Biochemist: The target is a TIR domain-containing protein from Eubacteriales: MAGDYLRRRIFISYTLRDNELTIEILSRLKGMLQLLGIETFIDIIDNRTSKEHQKRLYKWLTDADYLYLIETTKTYYSPWVKKELDFANRLNIPIIKVSLHDIKYFLAHPINMTVKVIFNNAYEYTTIIN

The starting nanobody, numbered sequentially rather than by an antibody scheme, is: DVQLVESGGGLVQPGGSLRLSCAASESISGINRLAWYRQGPGEQRELVAVIRRRSPPAYADSVKGRFTISRDNAKNMVYLLMSNLRPEDTAVYYCNRDSDAPWGQGTQVTVSS

Predicted starting complex, target first:
Amino acid sequence: MAGDYLRRRIFISYTLRDNELTIEILSRLKGMLQLLGIETFIDIIDNRTSKEHQKRLYKWLTDADYLYLIETTKTYYSPWVKKELDFANRLNIPIIKVSLHDIKYFLAHPINMTVKVIFNNAYEYTTIIN
Amino acid sequence: DVQLVESGGGLVQPGGSLRLSCAASESISGINRLAWYRQGPGEQRELVAVIRRRSPPAYADSVKGRFTISRDNAKNMVYLLMSNLRPEDTAVYYCNRDSDAPWGQGTQVTVSS
């Protein structure tokens, strides 16, 4: 596995309100990214405690390398997504937008295609897939 | 894991300037995010400034316009130039990738007349 110098922290911003995105898809995405040495935060999976739920979320977002926005029908109507995007913009955290169709496509295809989509603008990720 | 060693702290009068340095044990050119944090007496550690490879630097509101983060990948260095220092900037300053990576010793900055 790649060492800590290749570590990336990706905050996943999403909504489940439109019944398009599922926890199963999110879990598969997390697992695939973990194989690439990429650490993710997905609130429904990673933030299961009742104590200081929002504080933990924003601490992780503050440390993130990227915010990965999964676009579905009601994404931009979610107040949680809006707050997360506003916070990311204040810290100049790069926002990478992908559709649910793209995610499903990449989960079904070779892992090198997934890396390319997720980190299309990241200079260092071409060395990982090579 | 890359090791990051902070230096350049000291005692300075209000309105003064300091430049903090962070020396890396290996190449930082492959590291996307590097940041300065600080911890004041009795406070939690907080983000001060962050620099990524492809984004403008970002700063905590309390230091905007006064502090400048930079990185020199060729020298494996990260810098924090602090200007117009105030007593509330008194803290131990840390360089790290994120708040979960191992912390160095930090460097003390004390702003006092």
């Amino acid at each position: 596995m790649a060492g800590d110098y290749l570590r990336r922290r990706i905050f996943i911003s999403y909504t489940l309100r439109d019944n398009e995105l599922t926890i199963e898809i999110l879990s598969r995405l997390k697992g695939m990214l973990q194989l690439l040495g990429i650490e993710t935060f997905i609130d429904i999976i990673d933030n299961r405690t009742s104590k200081e739920h929002q504080k933990r979320l924003y601490k992780w977002l503050t440390d993130a390398d990227y915010l990965y926005l999964i676009e579905t029908t009601k994404t931009y109507y979610s107040p949680w997504v809006k707050k997360e995007l506003d916070f990311a913009n204040r810290l100049n955290i790069p926002i990478i937008k992908v559709s649910l169709h793209d995610i499903k496509y990449f989960l079904a295809h070779p892992i090198n295609m997934t890396v390319k989509v997720i980190f299309n603008n990241a200079y260092e990720y071409t060395t990982i897939i090579n | 894991d890359v090791q990051l060693v902070e230096s350049g702290g000291g005692l300075v009068q209000p309105g003064g300037s300091l430049r903090l340095s962070c020396a890396a044990s290996e190449s930082i050119s492959g590291i996307n995010r590097l940041a300065w944090y600080r911890q004041g007496p009795g406070e939690q550690r907080e983000l001060v400034a962050v620099i990524r490879r492809r984004s403008p630097p970002a700063y905590a509101d309390s230091v905007k316009g006064r502090f400048t983060i930079s990185r020199d990948n060729a020298k494996n260095m990260v810098y924090l130039l602090m200007s117009n220092l105030r007593p509330e900037d008194t803290a131990v300053y840390y360089c790290n990738r994120d708040s979960d990576a191992p912390w160095g010793q930090g460097t003390q900055v004390t702003v006092s007349s």

Structural biologist: The structures here are computed, and every verdict on binding is a prediction drawn from them, not a measurement.

Biochemist: In the first round, is R52->Q + A58->L expected to increase the binder's affinity?

Structural biologist: No; a large decrease is expected. The binder's R52, in CDR2, hydrogen-bonds to the backbone of target A64 and L91 and rests against I93, while binder A58 touches target L91. The variant cannot be placed reliably. Shorter, neutral glutamine may miss those backbone groups, though either swap could be responsible. The start remains the working design.

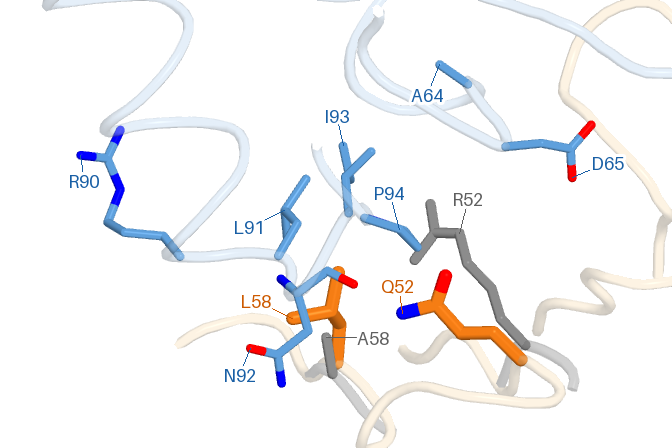
R52->Q + A58->L on the earlier pose near target A64, L91 and I93, with old side chains gray, new ones orange and target residues blue. Throughout, dashed lines are the polar contacts of just the one model drawn; the description keeps to bonds found in a majority of the models.

Biochemist: Will R54->G + A58->Y let the binder engage the target more strongly?

Structural biologist: Yes, more strongly in the prediction, so both CDR2 swaps enter the working design. Glycine gives up R54's contact with target Y123, but tyrosine lies against both R90 and L91 on a target helix, where alanine reaches only L91. That broader packing plausibly helps, although neither swap is tested alone. Elsewhere, binder N32 gains a hydrogen bond to target Y66, and binder R53 loses its salt bridge to target E124.

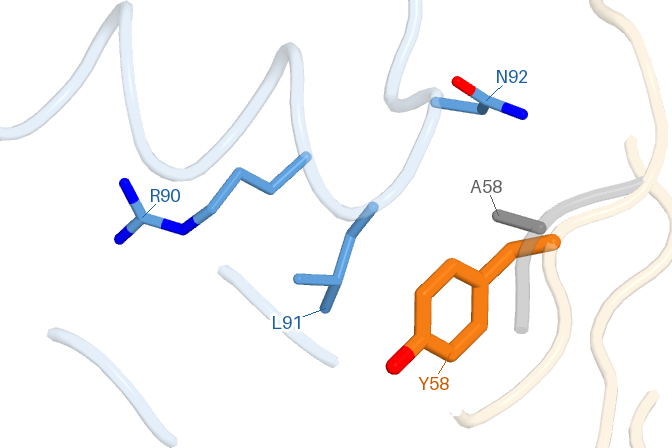
A58->Y beside target R90, L91 and N92.

Biochemist: Tell me if P57->S + R97->Y + D100->I compromises binding.

Structural biologist: Yes, predicted binding is badly compromised, and the swaps are dropped. In CDR3, binder D100 forms salt bridges with target R9 and K59, which isoleucine cannot do. Binder P57 makes a backbone hydrogen bond to target N92, and serine may loosen that segment. Removing binder R97's charge from beside target R7 might seem helpful, yet the combination has no dependable pose.

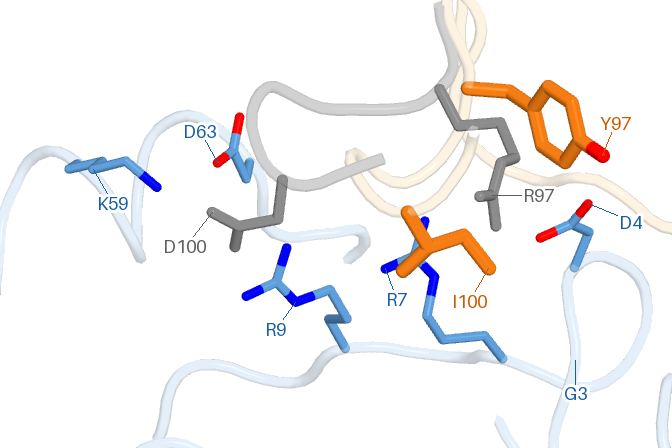
R97->Y + D100->I on the earlier pose, near target R7, R9 and K59.

Biochemist: Would P56->D + P57->Y make the binder better?

Structural biologist: Probably not; it looks far worse, with no convincing modelled complex. Both CDR2 prolines hydrogen-bond through their backbones to target N92. Other residues have the same carbonyls, so the prolines may matter by holding the loop in shape. Both stay.

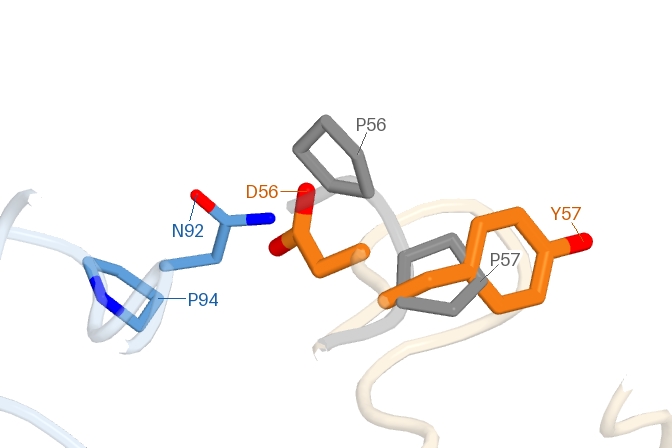
P56->D + P57->Y on the earlier pose, near target N92 and P94.

Biochemist: Is the N32->E + R33->K variant predicted to be the better binder?

Structural biologist: Yes, predicted better, and it becomes the working design. In CDR1, N32 hydrogen-bonds to target D65 and Y66; glutamate keeps the Y66 bond and adds a salt bridge to target R8. At binder position 33, lysine moves the salt bridge from target D63 to D65, and the backbone hydrogen bond from target T62 to D63. An acid beside a base seems to suit this patch of mixed charge, though the credit belongs to the pair.

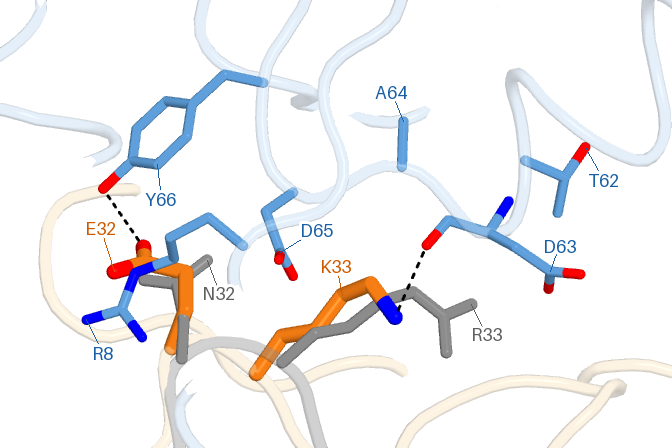
N32->E + R33->K among target R8, D63, D65 and Y66.

Biochemist: Is G30->P + K33->R + Y58->K expected to raise affinity?

Structural biologist: No; a steep fall is expected, so the working design stands. Binder G30 makes a backbone hydrogen bond to target R8, which proline could distort. Lysine at 58 would replace an aromatic ring with a positive charge near target R90. Arginine at 33 fits the earlier designs, making it less suspect, but the variant's placement is too uncertain to tell.

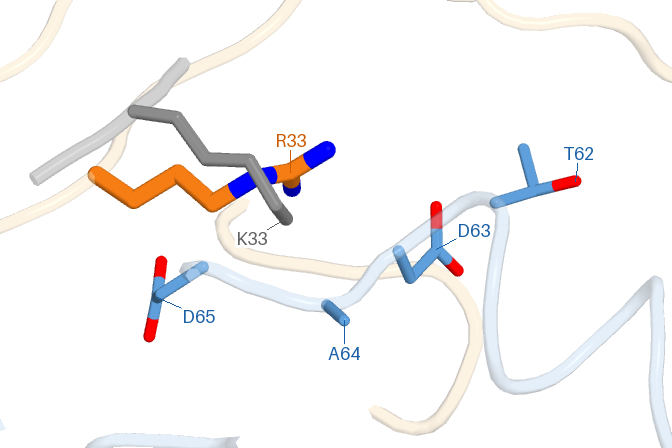
K33->R near target T62, D63 and D65.

Biochemist: Will R52->V + P57->L + R97->D give a stronger hold on the target?

Structural biologist: No, a much weaker one is predicted, and none is kept. Binder R52 now bonds to the backbone of target A64 and D65 and lies against I93 and P94; valine has neither the reach nor the side-chain donors. The other swaps endanger binder P57's bond to target N92 and binder R97's contacts with target D4 and Y5. No trustworthy arrangement emerges.

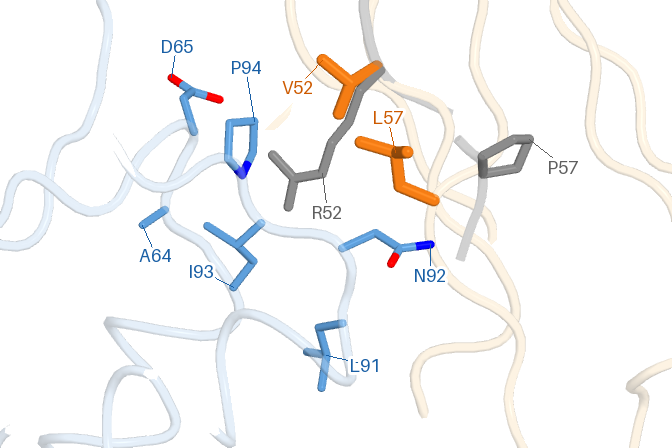
R52->V + P57->L on the earlier pose, near target A64, D65 and N92.

Biochemist: Would I31->V + P102->E improve the binder?

Structural biologist: Probably not; the prediction looks far worse, and both are set aside. Binder I31 touches target Y5, whereas the smaller valine finds no lasting partner, and neither residue at 102 has one. The binder shifts, gaining contacts with target D63 but losing those of its V2 with target Y5 and its G30 with target R8. Weaker packing around Y5 may contribute; the contacts don't explain what P102->E does.

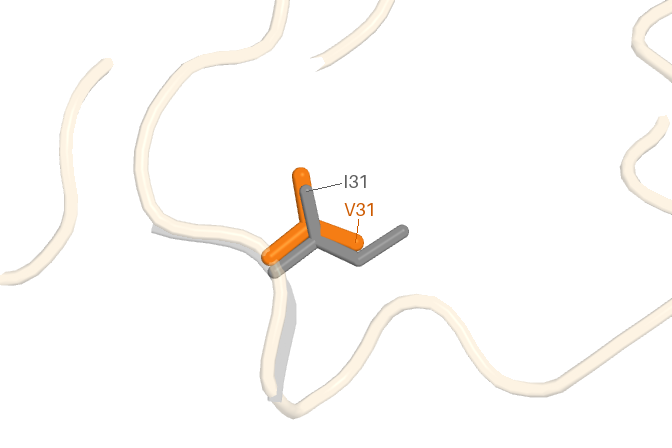
I31->V, with the old binder superimposed on the new pose.

Biochemist: Tell me if R52->I + D100->E compromises binding.

Structural biologist: Yes, severely, according to the prediction, so neither carries forward. Isoleucine might still lean on target I93 and P94, but cannot replace arginine's hydrogen bonds. Glutamate keeps the charge that pairs with target R9 and K59, though on a longer arm. With no settled pose, these remain inferences.

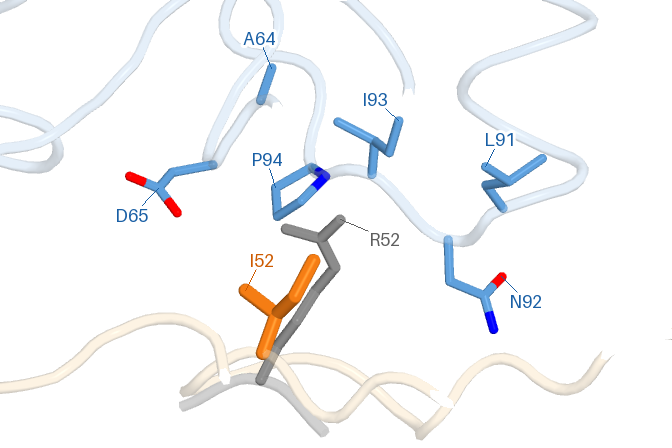
R52->I on the earlier pose, near target A64, D65, I93 and P94.

Biochemist: Is the S99->G + D100->E variant predicted to bind better?

Structural biologist: No, predicted far worse, and the working design is unchanged. Binder S99 hydrogen-bonds to target K59 and D63, and glycine removes its hydroxyl while making CDR3 more flexible. The variant doesn't dock convincingly. D100->E again comes with another swap, so its own cost is unknown.

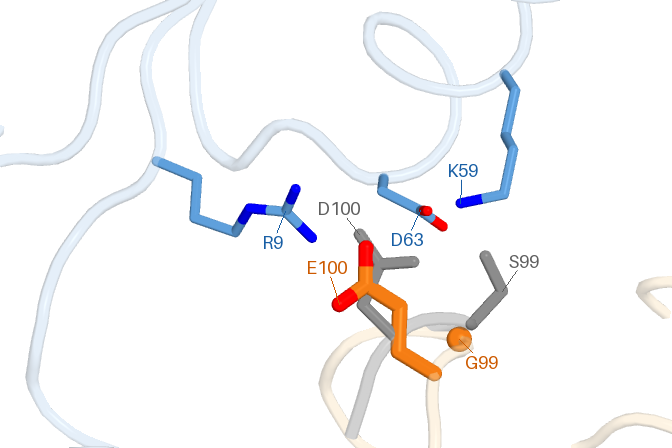
S99->G + D100->E on the earlier pose, near target R9, K59 and D63.

Biochemist: Is higher affinity expected from G30->E + R52->I + S55->W?

Structural biologist: No; much lower affinity is expected, and all three are discarded. The bonds from binder R52 to the target backbone are again removed. Bulky tryptophan also replaces binder S55, which bonds to the backbone of target N92, and could crowd that spot. Without a reliable complex, the effect of glutamate near target R8 is unclear.

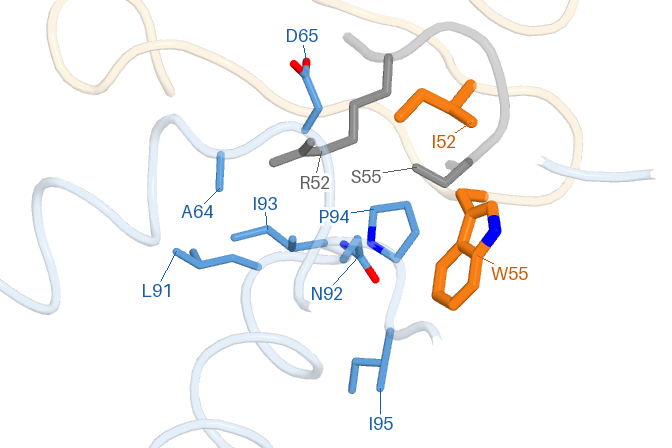
R52->I + S55->W near target A64, D65, N92 and P94.

Biochemist: Will S55->I + S99->H let the binder engage more strongly?

Structural biologist: No, far less strongly as modelled, so both serines remain. Binder S55 bonds to target N92, and binder S99 to target K59 and D63. Larger side chains may not fit these close polar contacts, although the variant has no clear position in which to check that.

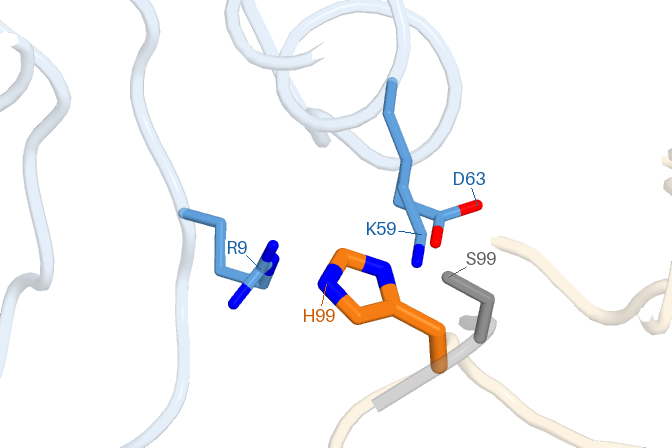
S99->H near target R9, K59 and D63.

Biochemist: Would E32->H + R52->M + P56->H make a better binder?

Structural biologist: Probably not; it looks much worse, with no credible predicted pose, and is not adopted. Histidine at 32 forfeits the salt bridge to target R8. Methionine offers much of arginine's length without its charged hydrogen-bonding tip, hinting that packing alone is insufficient at 52. Binder P56 only grazes target N92, but may shape the loop.

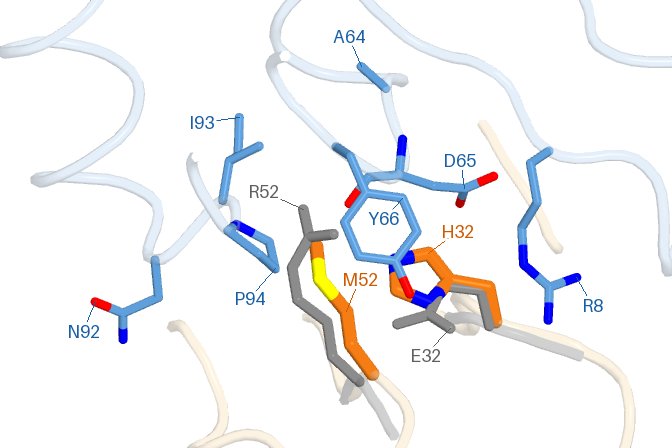
E32->H + R52->M on the earlier pose, near target R8, D65, Y66 and I93.

Biochemist: Tell me if G30->P + S99->G + P102->R harms binding.

Structural biologist: Yes, computed binding suffers greatly, and the working design holds. The variant sits differently on the target. Its P30 lacks glycine's backbone bond to target R8, and its G99 trades serine's bonds with target K59 and D63 for a backbone bond to D65. Binder position 102 still has no consistent partner. Losing anchors in both CDR1 and CDR3 may explain the move.

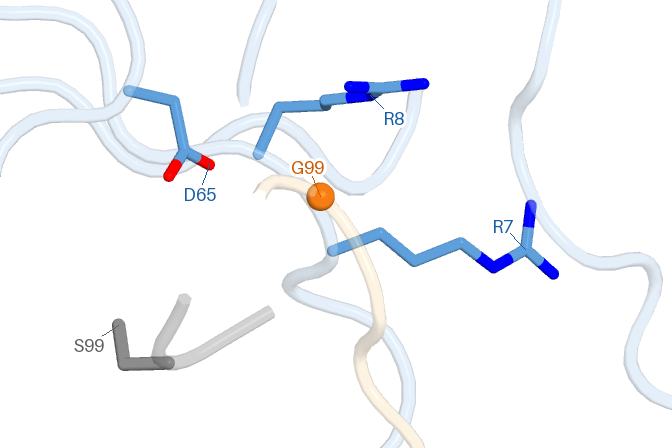
S99->G near target R7, R8 and D65, with the old binder superimposed on the new pose.

Biochemist: Is the G30->R + G54->S + S55->G variant predicted to be the better binder?

Structural biologist: Yes, predicted better, and all three are kept. Binder R30 preserves the backbone bond to target R8 and adds packing against target L6. Position 54 makes no steady contact before or after. G55 loses serine's bond to target N92, but neighbouring binder P56 now settles against that residue, perhaps because glycine lets the loop adjust. Binder K33 loses its salt bridge to target D65. The new packing may outweigh these losses, though no single swap can be credited.

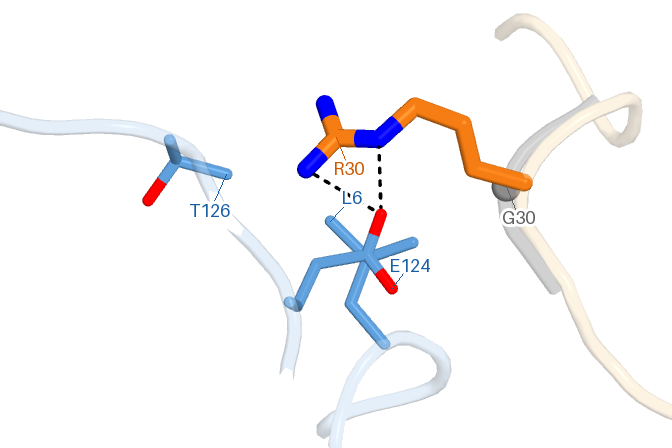
G30->R with target L6, E124 and T126.

Biochemist: Which design comes out best overall?

Structural biologist: The one carrying G30->R + N32->E + R33->K + R54->S + S55->G + A58->Y. It is predicted to be far better than the start, with moderate confidence in its interface: DVQLVESGGGLVQPGGSLRLSCAASESISRIEKLAWYRQGPGEQRELVAVIRRSGPPYYADSVKGRFTISRDNAKNMVYLLMSNLRPEDTAVYYCNRDSDAPWGQGTQVTVSS

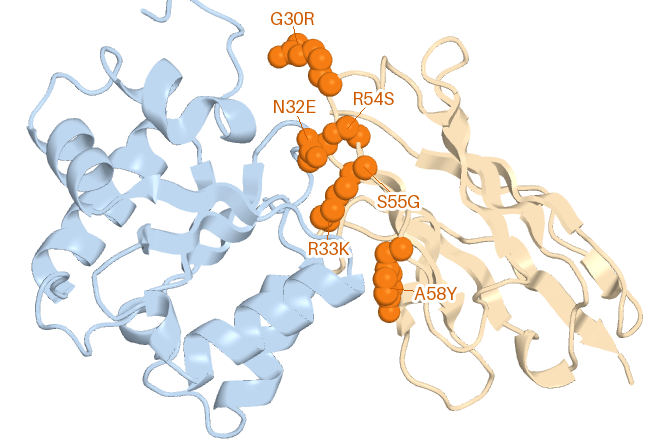
The final complex, with the target pale blue, the binder pale orange and side chains that differ from the start as orange spheres.

Biochemist: What does this target want from a binder?

Structural biologist: In CDR1, the predictions favor arginine at 30 against target L6, isoleucine at 31 against target Y5, glutamate at 32 beside target R8 and Y66, and lysine at 33 reaching the backbone of target D63.

In CDR2, they favor arginine at 52 bonding to the backbone of target A64, D65 and N92, a small residue at 55, prolines at 56 and 57 beside target N92, and tyrosine at 58 across target R90 and L91. In CDR3, they favor short polar side chains: D98 pairing with target R9, S99 bonding to target K59 and D63, and D100 bridging target R9 and K59.

They argue against replacing binder R52, P57, S99 or D100, putting proline at 30, or adding bulk at 55. Every round combines swaps, so each of these single-position preferences is an inference.